User: The target is an SRPBCC domain-containing protein from Pseudomonadota: MNAPAKAGIRPELTIKRIFDAPRTLVYACWTDEDHTKHWFFPKDFTVPFAESDIRPGGRYRSCLRAPDGTDHWVGGVYRELVPPEKIVFTHAWQDEAGNAEHETLVTITLKDLGGDRTELTFHQAYFLSEASREGHAGGWNETFDELQGYLAGKVAGR

The starting design is a 64-residue minibinder: MSRSSKKLRLYVKNPKARRKVERWFKWMLKLNGKGPLTDEELRRIVSMLRFMGRVEASDIRLER

Predicted structure:
Amino acid sequence: MNAPAKAGIRPELTIKRIFDAPRTLVYACWTDEDHTKHWFFPKDFTVPFAESDIRPGGRYRSCLRAPDGTDHWVGGVYRELVPPEKIVFTHAWQDEAGNAEHETLVTITLKDLGGDRTELTFHQAYFLSEASREGHAGGWNETFDELQGYLAGKVAGR
Amino acid sequence: MSRSSKKLRLYVKNPKARRKVERWFKWMLKLNGKGPLTDEELRRIVSMLRFMGRVEASDIRLER
Repeated sequence: MNAPAKAGIRPELTIKRIFDAPRTLVYACWTDEDHTKHWFFPKDFTVPFAESDIRPGGRYRSCLRAPDGTDHWVGGVYRELVPPEKIVFTHAWQDEAGNAEHETLVTITLKDLGGDRTELTFHQAYFLSEASREGHAGGWNETFDELQGYLAGKVAGR
Repeated sequence: MSRSSKKLRLYVKNPKARRKVERWFKWMLKLNGKGPLTDEELRRIVSMLRFMGRVEASDIRLER
């Protein structure tokens, strides 16, 4: 076990982003494998393997290959899908066999701002430590930069 | 005063954490091509190692 956060409180992370894309497209980026595989990783990572069953109770699992050449397995279970506005799934680093020692819970909420703009609120709860929360803040912010670039290409390519 | 220009330093407690940091340094230096890593690049190495759970919270510190 990593060192705990302050006694009695598990750290949480909230990130808000505005994307210049319709809410339905942003939702699809989270719920369609043909989209997720292009952005769902921090900068300079690659994804040699990804698999998902995108429905409540369905599992997902990806291999994220870090720039240093190491592989990191991540996966979880979809808990709730409310098109086009809400996605809830568990998130955990896994060993190669798919076992995880600790799960967090991610909630994505999408608000239509009009004008083909979407506000995404990302919330992740139940981190083991402040260090893990801070690392995930960095990793998710890079991942959302990848999503921003992906969405810009999809919108421009029409 | 010269002390006001101090760069971040990365402190690493143990050899396992050091090897992981050194792989990221090596990769970053290849991409940078310009010399020493910036403060932002050092922060990123720490952030990514913590993100992936590769180091304990106390194994790596950034200080001026």

Where do they meet?

Expert: The site spans target loops around Phe45 and Asp68, strand residues including His72 and Trp93, and a helical stretch from Ala131 to Glu142. The binder's first helix meets the loops through Arg23, Trp24 and Trp27. Its second supplies Arg44, Met48, Arg50, Phe51 and Met52, followed by Arg54 in a loop. All structures and outcomes here are computed predictions, untested by experiment.

User: How does Phe51Ser affect the binder's recognition of the target?

Expert: Predicted recognition suffers badly. Phe51 nestles among the target's Pro42, Trp93, Gly135, His136 and Gly139, with a backbone hydrogen bond to Trp93. Serine yields no reliable pose, probably because it leaves that pocket largely empty.

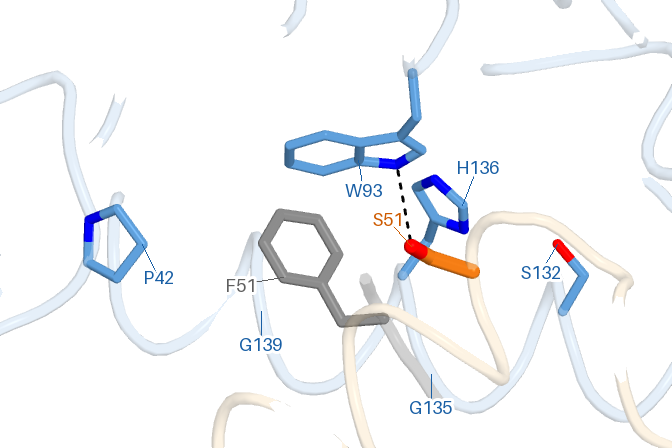
Phe51Ser, old side chain gray and new orange, with target residues including Pro42, Trp93 and His136 in blue. In every panel, a dashed line is a polar contact in that particular model; some don't hold up in repeat predictions, and the text doesn't count them.

User: Quick check on Met52Leu: gain, loss, or wash?

Expert: A predicted gain, making this the running best. Leucine keeps methionine's packing against the target's Phe45, His72 and Trp93, while giving up Ala66. Its less flexible hydrophobic side chain may settle more readily against these rings.

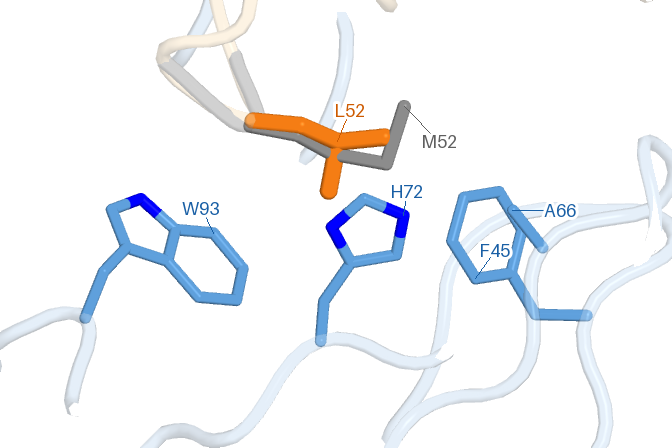
Met52Leu beside target Phe45, Ala66, His72 and Trp93.

User: Would Arg44Lys bind more weakly than the running best, or more strongly?

Expert: Far more weakly, by prediction. Arg44 forms salt bridges with the target's Asp44 and Glu142 and a hydrogen bond to its Lys43 backbone. Lysine keeps the charge, yet the candidate has no dependable placement, suggesting that one amine cannot replace arginine's broad, branched tip.

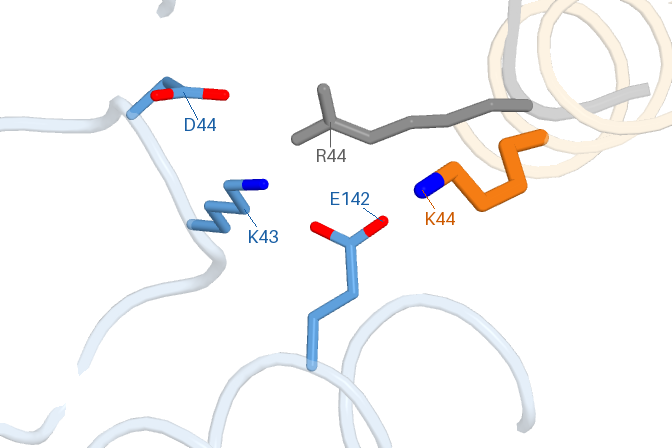
Arg44Lys overlaid on the earlier pose, near target Lys43, Asp44 and Glu142.

User: What does Met48Asp do to recognition?

Expert: Modelled recognition falls sharply. In the running best, Met48 rests against the target's Phe45 and Glu142. With aspartate the pose is uncertain, plausibly because a negative charge suits neither the nonpolar ring nor the neighbouring acid.

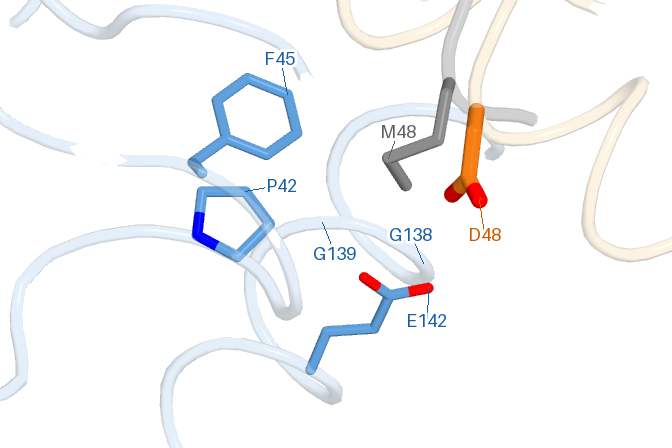
Met48Asp overlaid on the earlier pose, near target Phe45 and Glu142.

User: Is Ser47Glu a gain, a loss, or a wash?

Expert: A predicted loss. Ser47, on the binder's second helix, only grazes the target's Glu134, Gly135 and Gly138. Glutamate still brushes the glycines, and binder Met48 picks up target Pro42. Those contacts hardly explain the loss, though repulsion from Glu134 might.

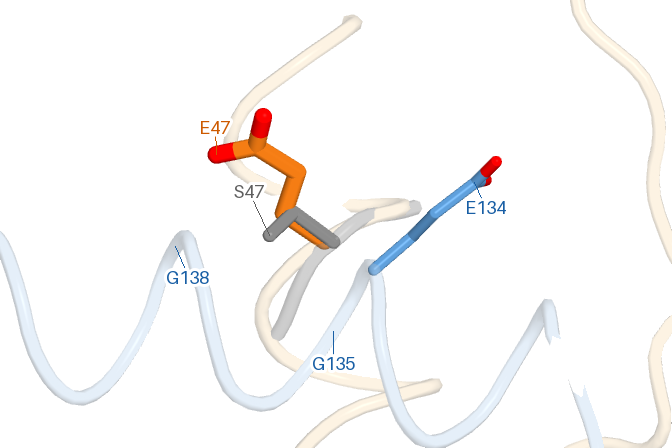
Ser47Glu facing target Glu134, Gly135 and Gly138.

User: Would Met48Gly weaken binding or strengthen it?

Expert: It is expected to weaken binding greatly. Glycine removes the side chain that meets target Phe45 and Glu142, and no convincing complex emerges. It may also loosen the binder's helix.

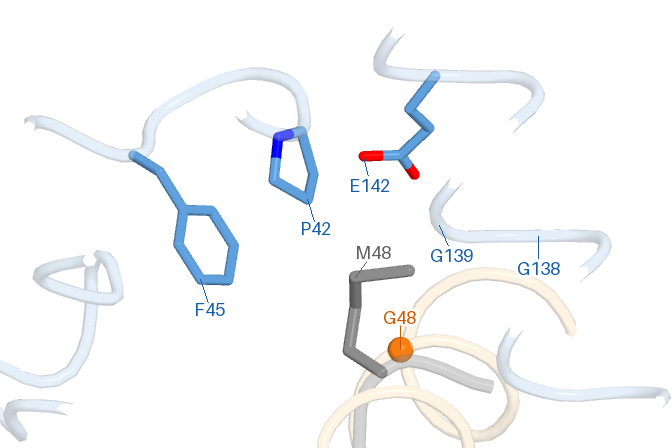
Met48Gly overlaid on the earlier pose, by target Pro42, Phe45 and Glu142.

User: Can you help me understand how Met48Phe affects recognition?

Expert: It suffers heavily in the prediction. Phenylalanine is hydrophobic too, but gives no trustworthy pose. A rigid ring may fit poorly where methionine can bend against target Phe45 and Glu142.

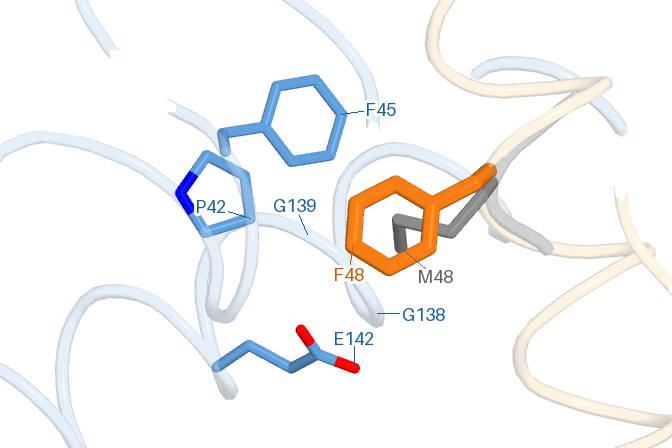
Met48Phe with target Pro42, Phe45 and Glu142.

User: And Phe51Val: gain, loss, or wash?

Expert: A large computed loss, with the binder's placement unresolved. Valine is probably too short to span the pocket between target Trp93 and Gly139 as the ring does, so hydrophobicity alone seems insufficient.

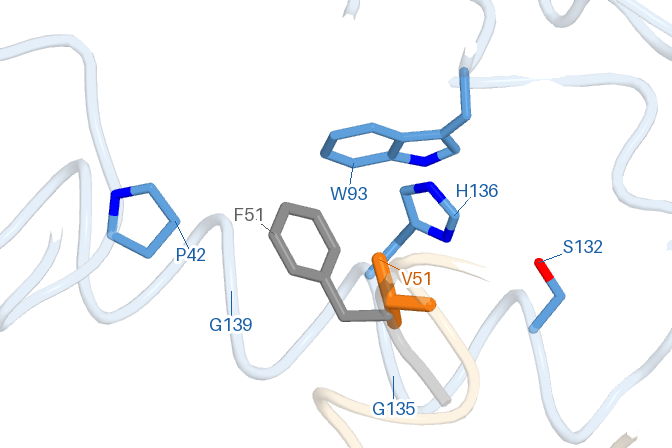
Phe51Val among target Pro42, Trp93, His136 and Gly139.

User: Would the Arg54Glu candidate bind more weakly or more strongly?

Expert: More strongly, the prediction says, so it joins Met52Leu in the running best. Arginine hydrogen-bonds to the target's His72 and Asp71 backbone, whereas glutamate retains only the packing against His72. The contacts don't explain the improvement, although reducing the binder's considerable positive charge could help.

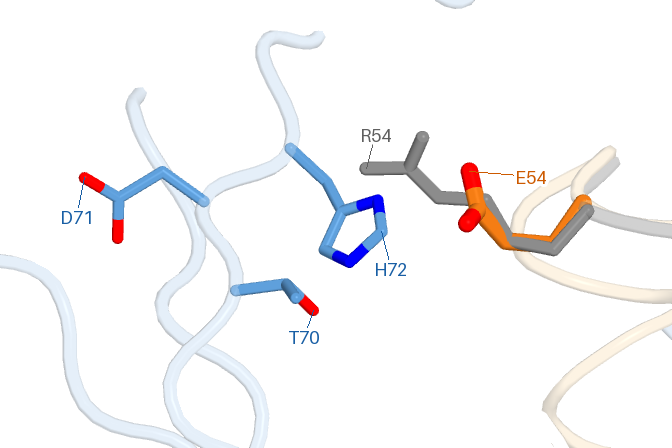
Arg54Glu near target Thr70, Asp71 and His72.

User: How does recognition respond to Phe51Tyr?

Expert: It is predicted to suffer. Tyrosine keeps phenylalanine's pocket contacts and backbone hydrogen bond. Elsewhere, binder Glu54 gains a hydrogen bond to target His72, while binder Trp24 loses one to target Asp68. The cause is unclear, but the added hydroxyl may be costly to bury.

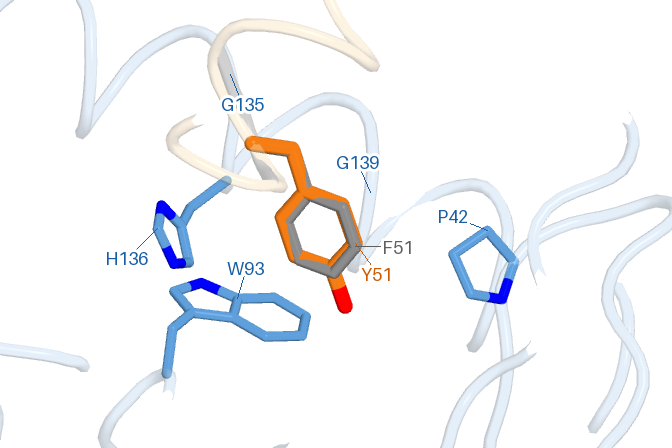
Phe51Tyr among target Pro42, Trp93, Gly135 and His136.

User: Quick check on Phe51Ile: gain, loss, or wash?

Expert: A large predicted loss, without a settled pose. Isoleucine branches close to the backbone and presumably cannot reproduce the flat ring's fit against target Trp93 and the helix glycines.

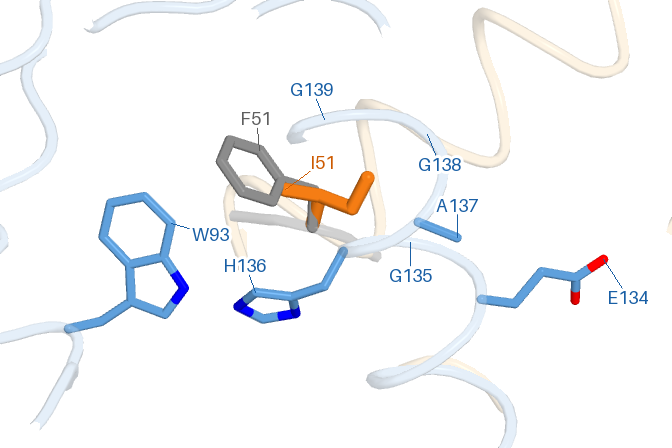
Phe51Ile overlaid on the earlier pose, beside target Trp93, Gly135 and Gly139.

User: Would Trp27Ala be weaker than the running best, or stronger?

Expert: Stronger, as modelled, and the mutation is carried forward. Tryptophan on the first helix lies against target Asp44 and Pro67. Alanine touches Pro67 and Asp68, while binder Leu31 takes up the Asp44 contact. Removing bulk may let this helix sit more comfortably against the target's loops.

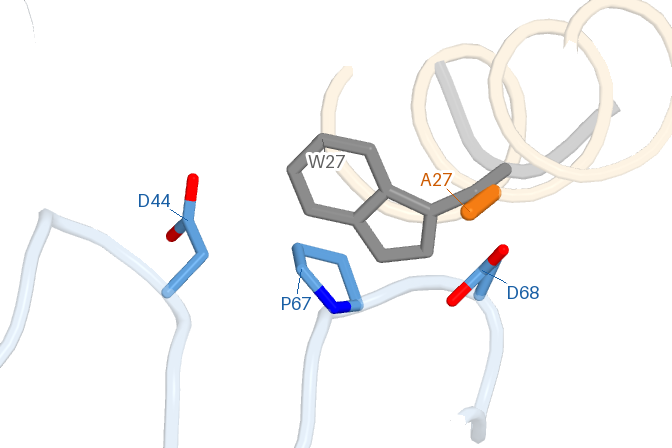
Trp27Ala next to target Asp44, Pro67 and Asp68.

User: What is the effect of Met48His on recognition?

Expert: Computed recognition drops steeply. Methionine's packing against target Phe45 and Glu142 gives way to an uncertain arrangement, perhaps because histidine is both stiffer and more polar.

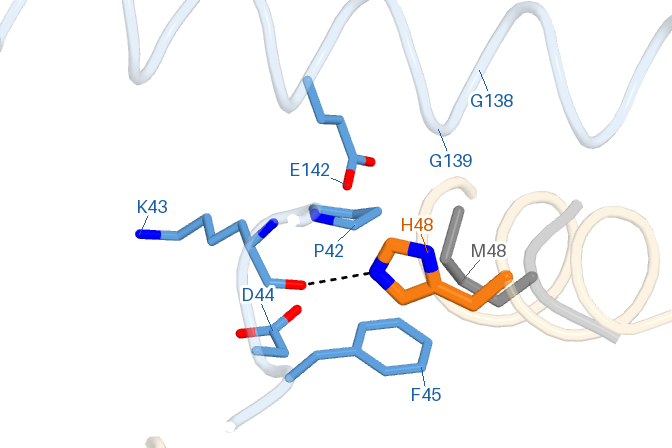
Met48His near target Pro42, Asp44, Phe45 and Glu142.

User: Gain, loss, or wash for Met48Gln?

Expert: A large predicted loss, with no reliable placement. Glutamine has roughly methionine's reach, which suggests that the spot beside target Phe45 needs nonpolar character as well as length.

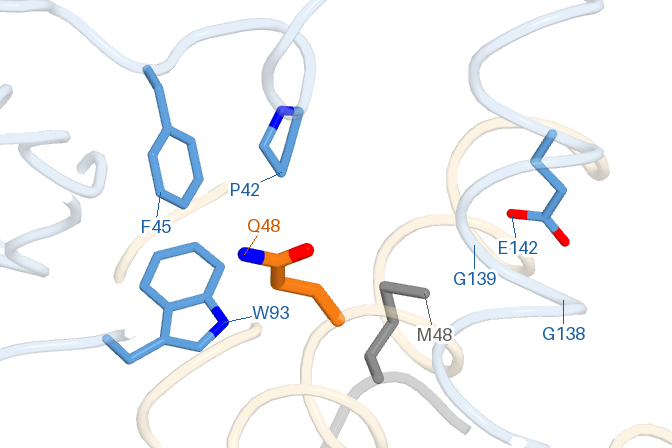
Met48Gln near target Phe45, Trp93 and Glu142.

User: Would Met48Phe bind more weakly or more strongly now that the running best includes Arg54Glu/Trp27Ala?

Expert: Much more weakly, again by prediction. This time the ring has a defined position, keeping methionine's contacts with target Phe45 and Glu142 and adding Pro42 and Gly139. Touching more residues need not mean fitting better, and the ring may crowd the site.

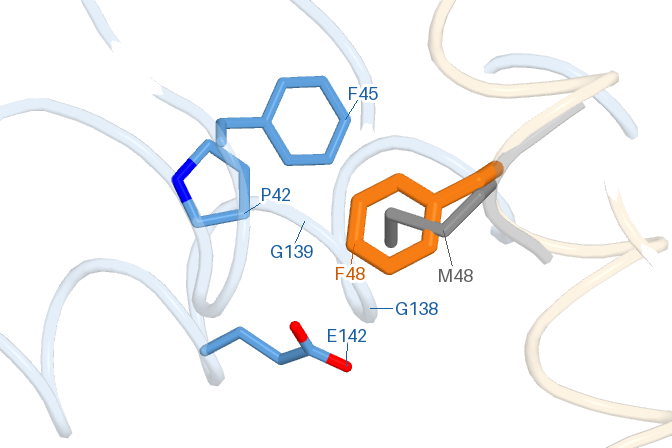
Met48Phe beside target Pro42, Phe45, Gly139 and Glu142.

User: How well does the binder recognise the target with Leu52Glu?

Expert: Far less well, in the prediction. Leucine sits against the target's Phe45, His72 and Trp93, whereas glutamate gives no credible pose. Burying a charge among those rings is probably too costly.

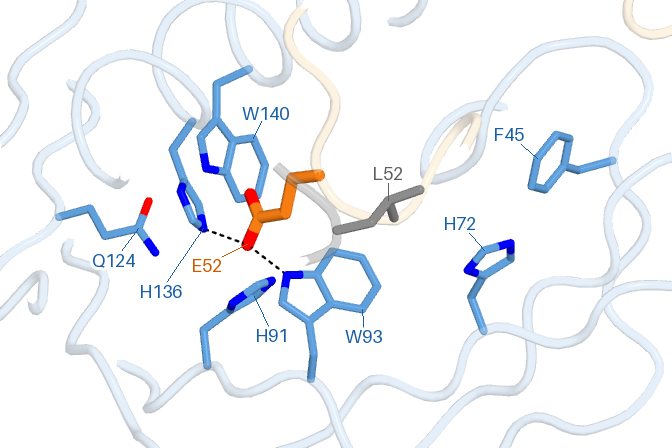
Leu52Glu with target Phe45, His72 and Trp93.

User: Is Leu52Arg a gain, a loss, or a wash?

Expert: A large modelled loss. No clear pose replaces leucine's packing in the aromatic patch. Since both charges fare badly, the position appears to need a nonpolar side chain.

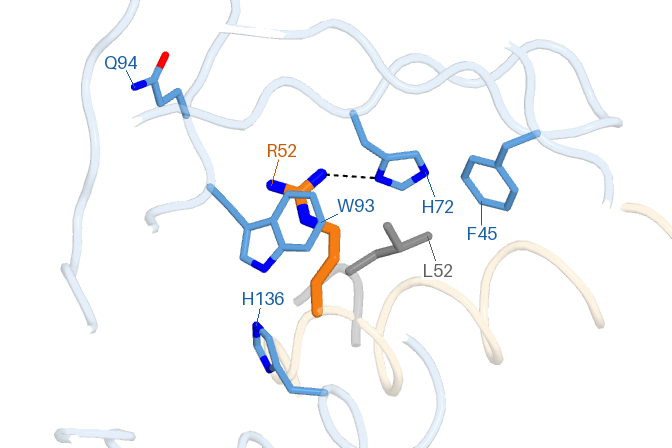
Leu52Arg with target Phe45, His72, Trp93 and His136.

User: Which candidate is best overall?

Expert: The one carrying Trp27Ala/Met52Leu/Arg54Glu, which ranks far above the start and has a confidently predicted interface: MSRSSKKLRLYVKNPKARRKVERWFKAMLKLNGKGPLTDEELRRIVSMLRFLGEVEASDIRLER

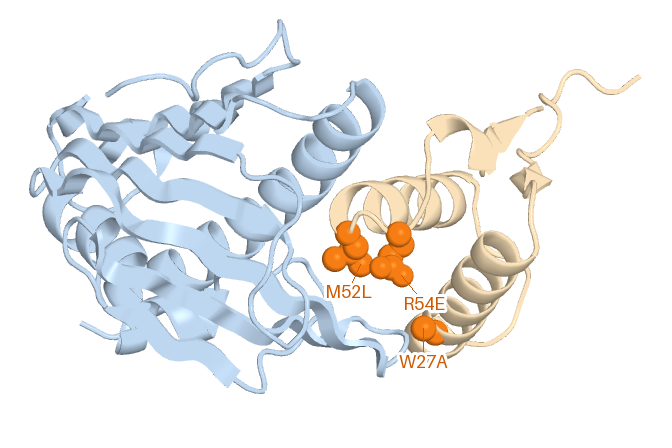
The final complex, target pale blue and binder pale orange, with side chains that differ from the start as orange spheres.

User: What does this target want from a binder?

Expert: The predictions favor a hydrophobic core on the binder's second helix: flexible methionine at 48, phenylalanine at 51 and leucine at 52. Around it, binder Arg44 bridges target Asp44 and Glu142, a role lysine does not appear to fill. Binder Arg23 and Arg50 pair with target Asp68 and Glu134 respectively, and binder Trp24 lies against the target's loops, though no mutation tests these three.

At the binder's edges, the predictions prefer small alanine to tryptophan at 27, and glutamate to arginine at 54. They disfavor charges at 52, glutamate at 47, smaller side chains or an added hydroxyl at 51, and glycine, polar groups or rings at 48.